Client: The site on TsaE, a gammaproteobacterial tRNA threonylcarbamoyladenosine biosynthesis protein, sets greasy side chains among charged ones beside a strand edge. How does a 93-residue minibinder satisfy such mixed chemistry?

The target sequence is: MKSILVNDEEQMYQFAKEYAQQLKPGQIIYLYGDLGAGKTTFVKGILKALGYTGNVKSPTYTLVESYEFDKFDIYHFDLYRLADPEELEWIGARDYFNQKDICFIEWPEKGKGFLPLNTTKVHIKYLAQGRQVDFY

The starting binder is: QLVNPFEGAGSGIYLFEFPSGMRVYVRLPASKAKLKEKRAQELKKRLVEYMQELAENKDDFEKAAELLKKIAEVAKELSEEIGALVRVLVRFN

Co-folded model of the target and the binder:
């Protein structure tokens, strides 16, 4: 487990840029942290570092948002509003878990039993000032 | 009222929550630019309009059945337009 301190949004983007350089094909990243901790900001930083220039919104009313790149896609899941983990199977979310594309999953506990188990993890914690980011 | 302007949406999975407690999940498959074309945008708009009407009439069995059929027909037409399968899951509380 590695840990860093980020004091503001710009430092989160710098961390995301460094993290993006280590992304691997098919990687599944679970994102932990309370509402507003910075999970979506981290994903925005990843996408920005990879050259995405559009707006990135929290997928609160979007369960999965797709971002297309030349060699792979990035899928951003926000499962906060998921009522029943079985819904992931019924709508076909399993198709996003492949050996090429990369998934960032916020609130992975909401999908327990229907998400991949071999994952890397990023946990963003509030501090009095800034955030602590644990990644493993 | 309808929360999300779905008309301009790209590929992904979208959740619509209605005051009635009805939930609708829509999976738009990867289609590159086809989801942005005028016909696809019109079909997405119609899909949402039927969902809203269904939420308002869910207790009228005959009306709800008719609207579910219309939703299925629009989803099929959108699938044909973009060349990939659109999935719609309707859940009632």
């Amino acid at each position: 487990m590695k840990s860093i301190l980020v004091n503001d949004e710009e430092q989160m983007y710098q961390f995301a840029k460094e993290y993006a350089q280590q992304l691997k094909p098919g990687q599944i990243i679970y994102l932990y942290g309370d509402l507003g901790a910075g999970k979506t900001t981290f994903v925005k930083g990843i996408l920005k570092a990879l050259g995405y220039t559009g707006n990135v919104k929290s997928p609160t009313y979007t369960l999965v948002e797709s971002y297309e790149f030349d060699k792979f896609d990035i899928y951003h899941f926000d499962l906060y509003r998921l009522a029943d983990p079985e819904e992931l199977e019924w709508i076909g979310a399993r198709d996003y878990f492949n050996q090429k594309d990369i998934c960032f999953i916020e609130w992975p506990e909401k999908g327990k039993g229907f998400l991949p188990l071999n994952t890397t993890k990023v946990h963003i914690k509030y501090l009095a000032q800034g955030r602590q980011v644990d990644f493993y | 009222q309808l929360v999300n302007p779905f008309e301009g949406a790209g590929s992904g999975i979208y959740l619509f929550e209605f005051p009635s407690g009805m939930r609708v999940y829509v999976r738009l498959p990867a289609s590159k630019a086809k989801l942005k074309e005028k016909r696809a945008q019109e079909l997405k708009k119609r899909l949402v309009e039927y969902m809203q009407e269904l939420a308002e009439n869910k207790d009228d069995f005959e009306k709800a059945a008719e609207l579910l059929k219309k939703i299925a027909e629009v989803a099929k037409e959108l699938s044909e337009e973009i060349g990939a399968l659109v999935r719609v899951l309707v859940r009632f509380n």

Consultant: We can compare each round of swaps with the working design, the best so far. Every structure and binding outcome here is computed, with none measured.

Client: Binder Ser11 hydrogen-bonds to target Ser66, Gly12 grazes target Val64, Ser66 and Tyr96, and Arg91 forms a salt bridge with target Glu87. Could S11Y/G12F/R91I give a tighter hold?

Consultant: No, a far looser predicted hold, with no reliable placement. Added bulk may crowd the strand edge while isoleucine forfeits a charge pair, but these effects are inseparable.

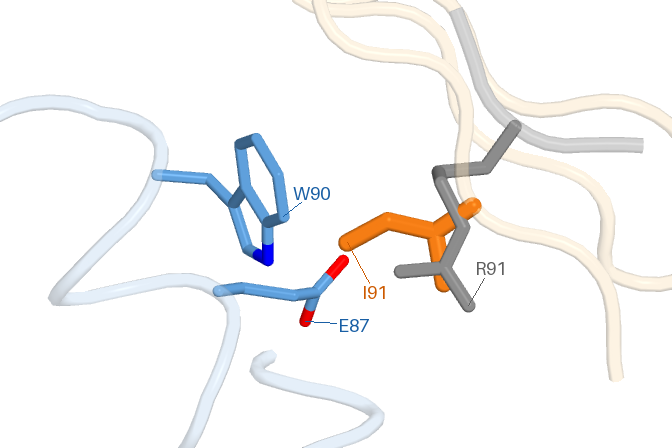
R91I is shown with the old side chain gray, the new one orange, and target Glu87 and Trp90 blue. Dashes in these pictures mark polar contacts in a single prediction; only those that persist from model to model count as bonds in the text.

Client: Binder Arg23, on the second strand, hydrogen-bonds to the backbone of target Arg81. Does R23K bind less or more avidly?

Consultant: Less avidly, by prediction. Lysine only brushes target Arg81 and Ala83. The charge is unchanged, so arginine's reach and branched hydrogen-bonding head probably matter.

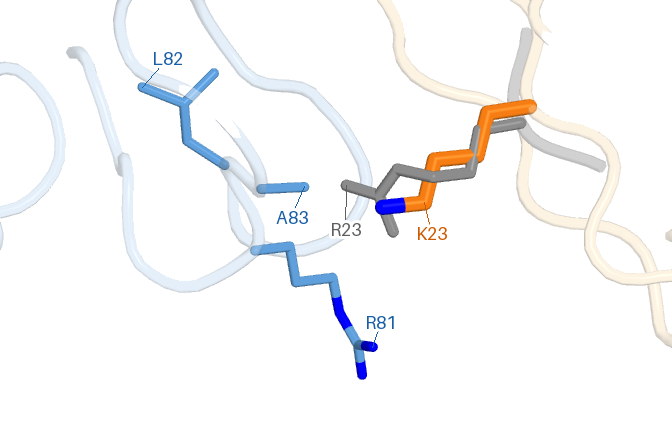
R23K appears beside target Arg81, Leu82 and Ala83.

Client: On that strand, Tyr25 rests against target Leu63, Glu87 and Ile91, hydrogen-bonding to the glutamate. Is Y25R a stronger binder?

Consultant: No, it is predicted to be far weaker, and its docking is uncertain. Despite the nearby acid, a charge probably sits poorly against leucine and isoleucine.

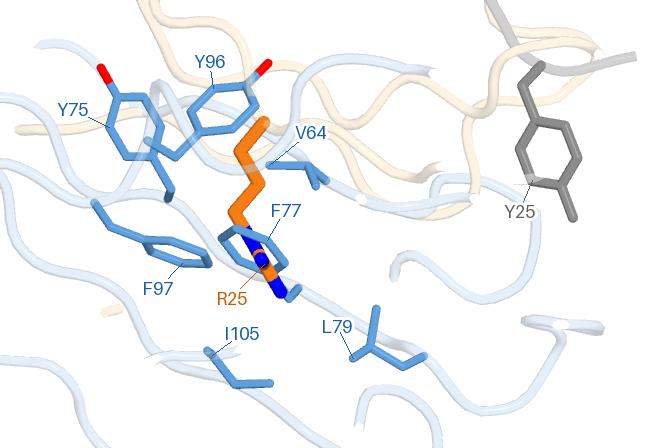
Y25R is overlaid on the earlier pose, with target residues including Val64, Phe77 and Tyr96.

Client: Binder Tyr14 contacts target Thr62, while binder Glu17 and Arg23 hold target Arg81 by its charge and backbone, respectively. Could Y14R/E17H/R23H tighten the hold?

Consultant: No, the modelled hold is far looser, without a dependable pose. Mostly neutral histidines may fail to replace either link to target Arg81, though Y14R could contribute.

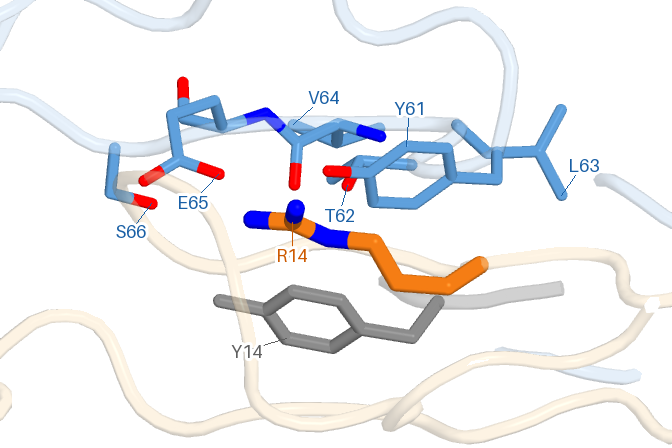
Y14R is overlaid on the earlier pose beside target Tyr61 through Ser66.

Client: Binder Leu15 pairs backbones with target Tyr61 and leans on target Arg81. Does S11F/L15F/R91D, which also changes the partners of target Ser66 and Glu87, bind less or more avidly?

Consultant: Far less avidly in the prediction, and no clear complex emerges. Aspartate could repel target Glu87, and either new ring could crowd the interface.

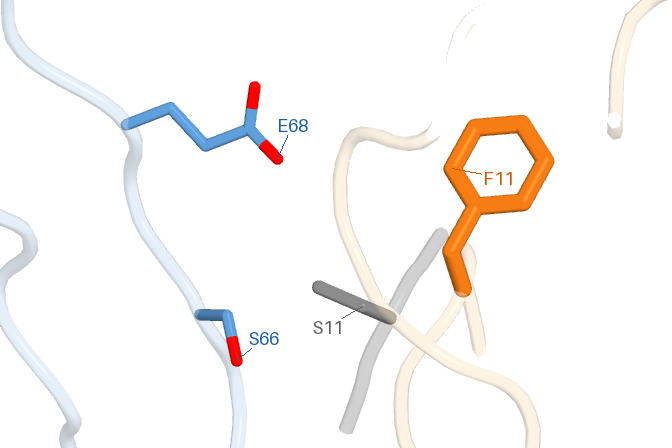
S11F is overlaid on the earlier pose near target Ser66 and Glu68.

Client: Y14A/R87K changes the binder tyrosine touching target Thr62 and a third-strand arginine touching target Ile91. Is it stronger?

Consultant: No, predicted binding is about equivalent, so neither swap is kept. Binder Ala14 skims target Tyr61 and Leu63, while Lys87 still meets target Ile91. Neither original side chain seems essential.

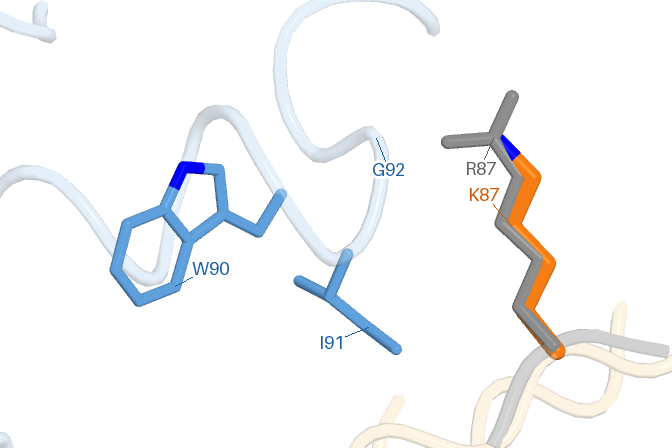
R87K appears with target Trp90, Ile91 and Gly92.

Client: Binder Arg27, on the second strand, pairs with target Asp95, bonds to the backbone of target Gly92 and, like binder Arg87, touches target Ile91. Could R27D/R87M hold more tightly?

Consultant: No, the expected hold is far looser, with no trustworthy pose. Facing target Asp95 with another acid is a plausible cause, though this round doesn't isolate it.

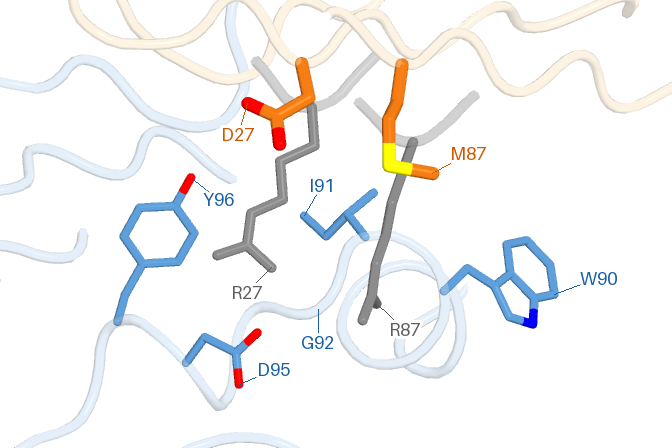
R27D/R87M is shown with target residues including Ile91, Gly92 and Asp95.

Client: R87Q/R91W replaces the binder arginines contacting target Ile91 and Glu87, respectively. Does it bind less or more avidly?

Consultant: Less avidly, as modelled. Its placement is unresolved, but tryptophan cannot form the salt bridge, which may explain part of the loss.

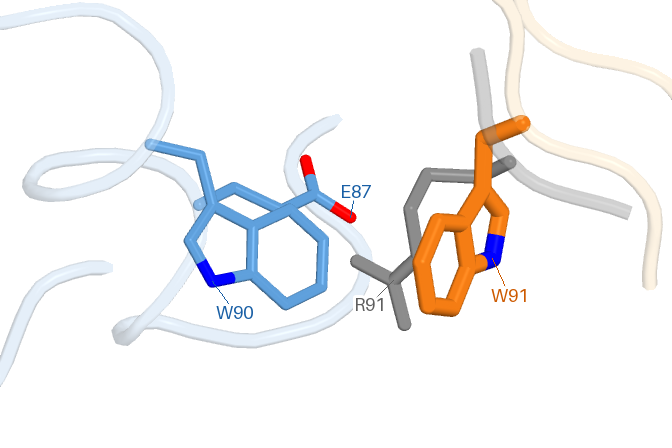
R91W appears beside target Glu87 and Trp90.

Client: Binder Leu89, on the third strand, lies against target Trp90. Is L89F stronger?

Consultant: No, computed binding is about equivalent, and leucine stays. Phenylalanine reaches target Trp90 and Ile91, but binder Arg27 and Arg87 lose their packing against that isoleucine, so the changes may cancel.

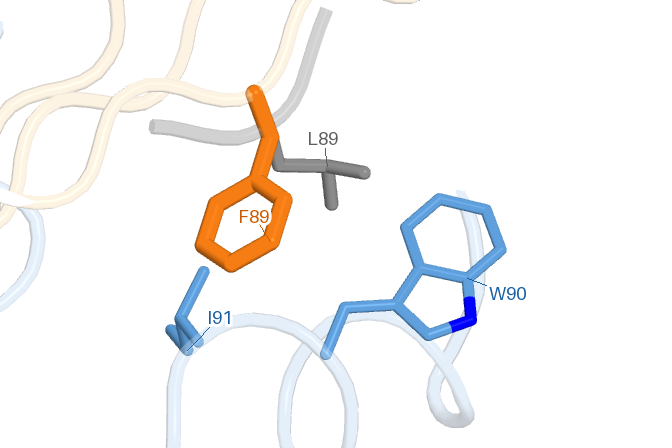
L89F is shown with target Trp90 and Ile91.

Client: Could L15F alone tighten the hold, where binder leucine meets target Arg81 and the backbone of target Tyr61?

Consultant: No, the predicted hold is looser, with no convincing arrangement. A rigid ring may fit badly beside the paired strands. The larger loss with S11F/L15F/R91D suggests that at least one of those other swaps also hurts.

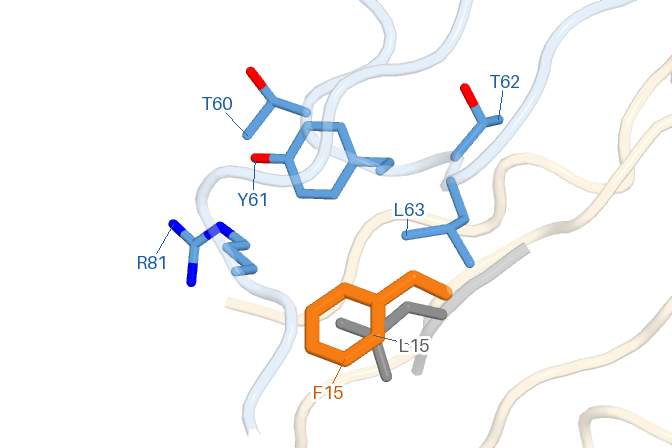
L15F appears with target Thr60 through Leu63 and Arg81.

Client: Binder Tyr25 touches target Leu63 and Ile91 and bonds to target Glu87, while Lys32, in a binder loop, grazes target Glu68. Does Y25F/K32R bind less or more avidly?

Consultant: More avidly, by prediction, making this the working design. Binder Phe25 retains the packing without the hydrogen bond, and Arg32 still only grazes target Glu68. Binder Tyr14 and Phe16 gain contact with target Tyr61, while binder Ser11 loses a backbone hydrogen bond. The hydroxyl appears dispensable on this largely greasy patch, but neither swap earns sole credit.

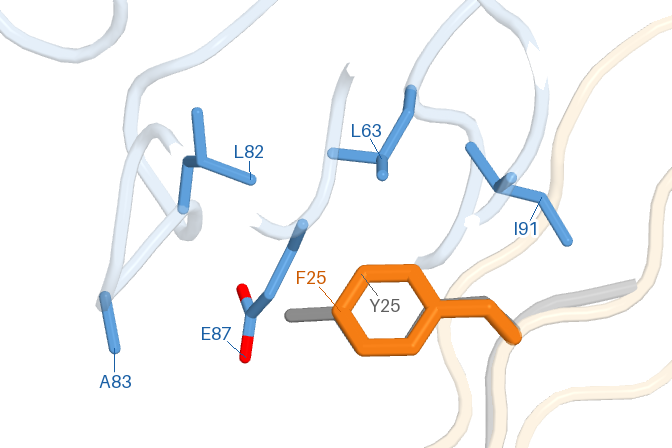
Y25F is shown with target residues including Leu63, Glu87 and Ile91.

Client: Binder Leu15 now nestles against target Leu63 and Arg81, still pairing with target Tyr61. Is L15I stronger?

Consultant: No, weaker in the prediction. Backbone pairing survives, but both packing contacts disappear, and binder Tyr14 leaves target Tyr61. Isoleucine branches closer to the backbone; together with L15F, this suggests that shape matters beyond greasiness.

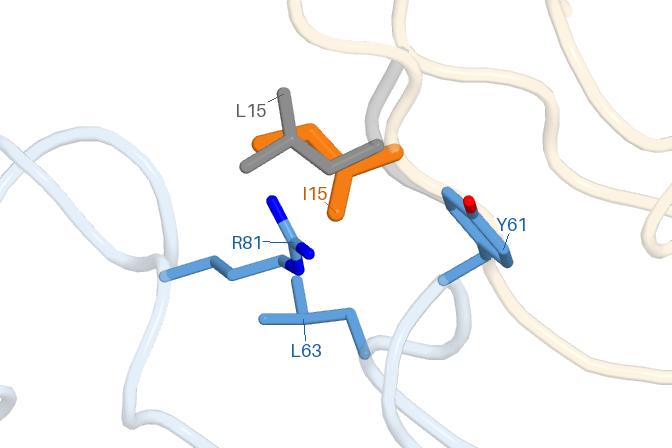
L15I appears beside target Tyr61, Leu63 and Arg81.

Client: Binder Arg23 and Arg27 now form salt bridges with target Glu87 and Asp95, respectively, and both bond to target backbone. Could R23Q/R27E give a tighter hold?

Consultant: No, a far looser computed hold, and the binder has no assured position. Removing one positive charge and reversing another probably spoils the match to these acids.

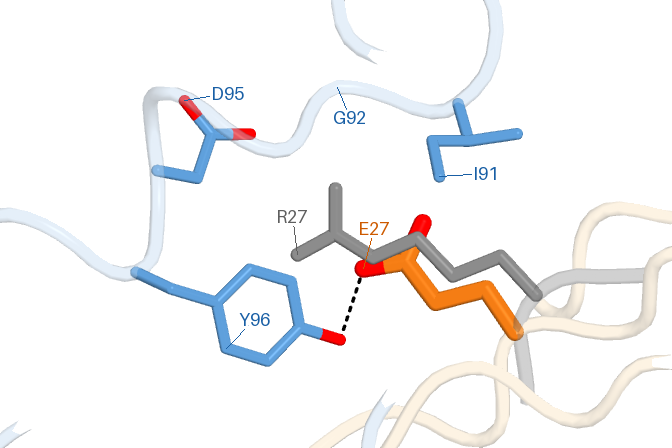
R27E is shown with target Ile91, Gly92, Asp95 and Tyr96.

Client: Binder loop residues Glu7, Ser31 and Leu35 make no lasting target contact. Does E7D/S31A/L35W bind less or more avidly?

Consultant: More avidly, as predicted here, and all three enter the working design. Of these, only Asp7 even brushes the target, at Asn55. Elsewhere, binder Arg23 gains packing with target Ala83, Arg32 pairs with target Asp73, and Arg27 trades packing against target Ile91 for a bond to its backbone. Binder Ile13 and Leu15 lose some packing. The benefit may be indirect, and its source is unclear.

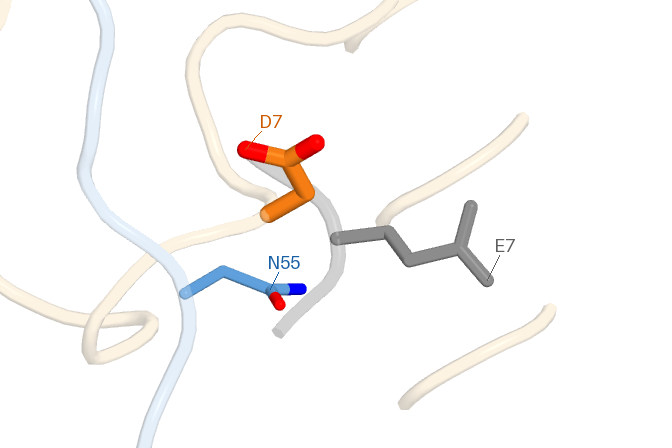
E7D appears near target Asn55, with the old binder overlaid on the new pose.

Client: Binder Gln1 skims target Tyr61; Arg23 engages target Arg81, Ala83 and Glu87; Phe25 covers target Leu63, Glu87 and Ile91. Is Q1N/R23I/F25I stronger?

Consultant: No, predicted binding is far weaker. The pose shifts, binder Asn1 and Ile23 make no persistent contact, and Ile25 keeps only target Leu63 and Ile91. Backbone pairing with target Ser66 also goes. Losing the arginine's polar links and the ring's breadth could both contribute.

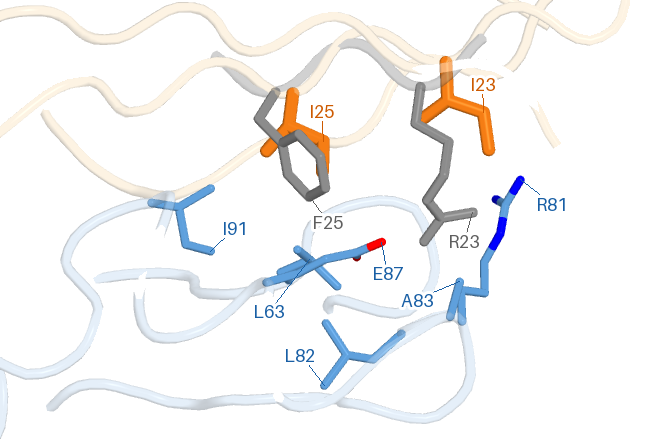
F25I/R23I is shown with target residues including Leu63, Arg81, Glu87 and Ile91.

Client: Leu2, near the binder's tip, lightly touches target Tyr61. Could L2T tighten the hold?

Consultant: Yes, the modelled hold is tighter, and the working design takes this swap. Threonine has no stable target contact, and binder Tyr14 loses packing with target Tyr61. The contacts don't explain the gain.

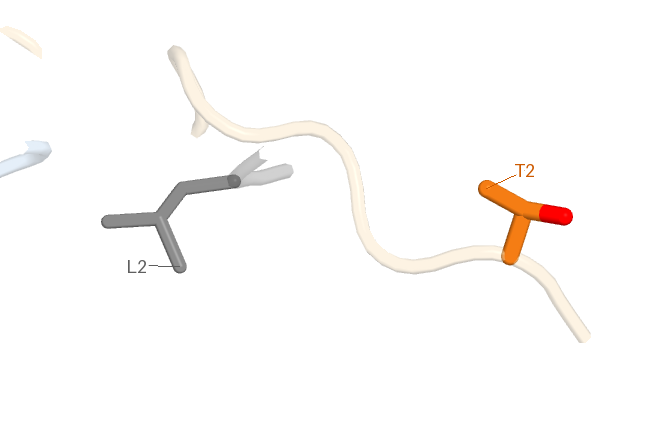
L2T is shown with the old binder overlaid on the new pose and no target residue close enough to draw.

Client: Binder Phe61, in the second helix, has no regular target contact. Does F61E bind less or more avidly?

Consultant: Far less avidly, by prediction. Glutamate makes no steady contact either, yet binder Ser11 loses its backbone bonds with target Ser66, and binder Phe6 leaves target Tyr61 as binder Tyr14 returns to it. The charge may disturb the binder's own packing, with effects reaching the interface.

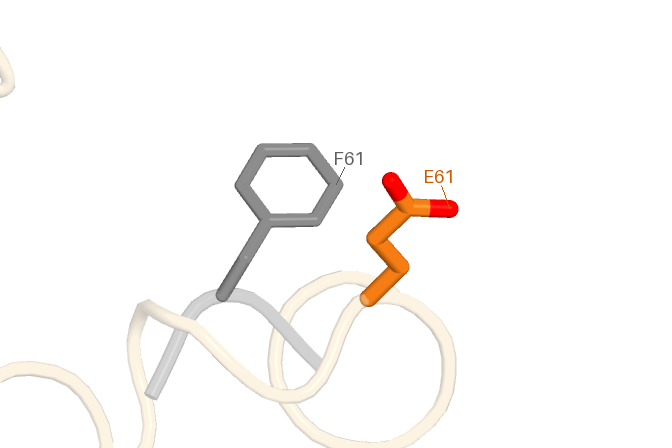
F61E is shown with the old binder overlaid on the new pose and no target residue within drawing range.

Client: On the binder's first strand, Ile13 pairs backbones with target Leu63 and Val64 and packs against them and target Ile91 and Tyr96. Binder Phe16 touches target Tyr61. Is I13V/F16N stronger?

Consultant: No, it is expected to be far weaker. Valine keeps the same partners, but the pose shifts, asparagine scarcely reaches target Tyr61, and binder Pro5 and Phe6 lose that ring. Disruption of this cluster seems likely to matter, though the smaller valine may cost something too.

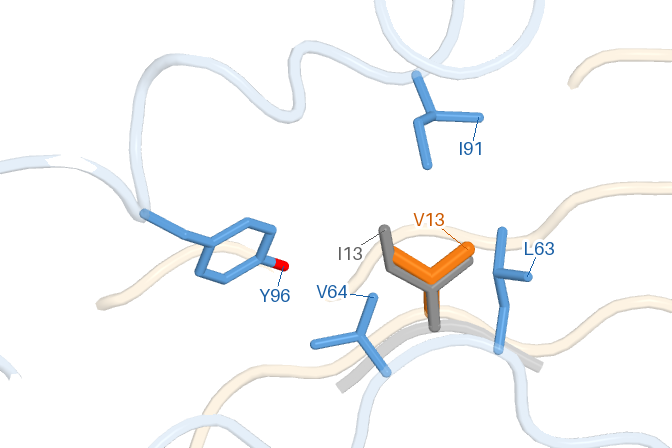
I13V appears with target Leu63, Val64, Ile91 and Tyr96.

Client: Binder Thr2 lacks a steady partner, and loop residue Ala30 grazes target Glu68 and Asp73. Could T2P/A30T give a tighter hold?

Consultant: No, the predicted hold stays similar, so the working design stands. Binder Pro2 remains unengaged, and Thr30 only skims target Ser66, Glu68, Asp73 and Tyr75, apparently adding little.

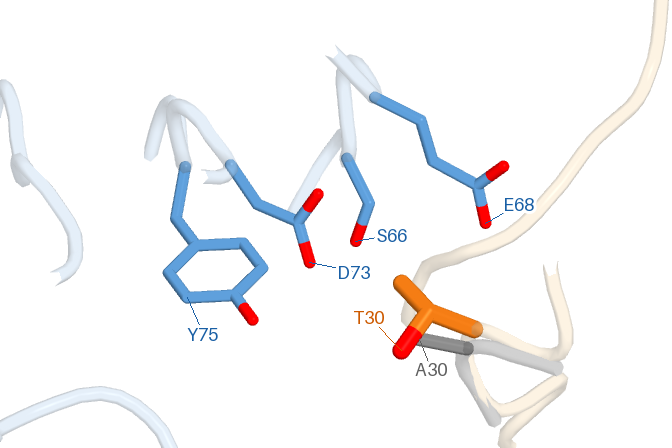
A30T is shown with target Ser66, Glu68, Asp73 and Tyr75.

Client: Which design comes out best overall?

Consultant: The one carrying L2T/E7D/Y25F/S31A/K32R/L35W, predicted to bind far better than the start, with a confidently modelled interface.

Its sequence is: QTVNPFDGAGSGIYLFEFPSGMRVFVRLPAARAKWKEKRAQELKKRLVEYMQELAENKDDFEKAAELLKKIAEVAKELSEEIGALVRVLVRFN

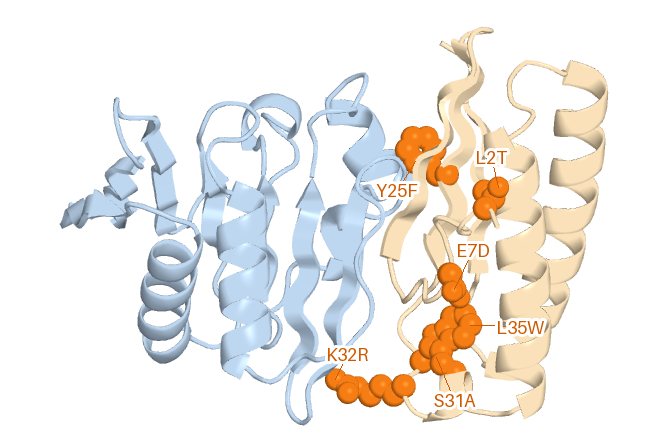
The whole complex shows the target pale blue, the binder pale orange, and side chains differing from the start as orange spheres.

Client: What does this target want from a binder?

Consultant: The predictions favor backbone pairing along the target's strand edge, from binder Ser11, Ile13 and Leu15 to target Ser66, Val64, Leu63 and Tyr61. Beside it they favor well-fitted nonpolar side chains: binder Ile13 and Phe25 over target Leu63 and Ile91, leucine at binder position 15, and leucine or phenylalanine at 89 against target Trp90. Binder Pro5, Phe6, Phe16 and Ala55 gather around target Tyr61.

Around that packing, they favor complementary charges. Binder Arg23 pairs with target Glu87, Arg27 with target Asp95, and Arg32 with target Asp73, each also bonding to target backbone. Binder Arg91 meets target Asp84 and Glu87, and binder Glu17 meets target Arg81. Several of these preferences rest on modelled contacts and combined swaps, so their individual worth is uncertain.

The predictions argue against acids facing the target's acids, lysine at binder position 23, arginine at 25, and isoleucine or phenylalanine at 15. They also favor keeping binder Phe61 over an acid, a reminder that residues outside the interface may support it.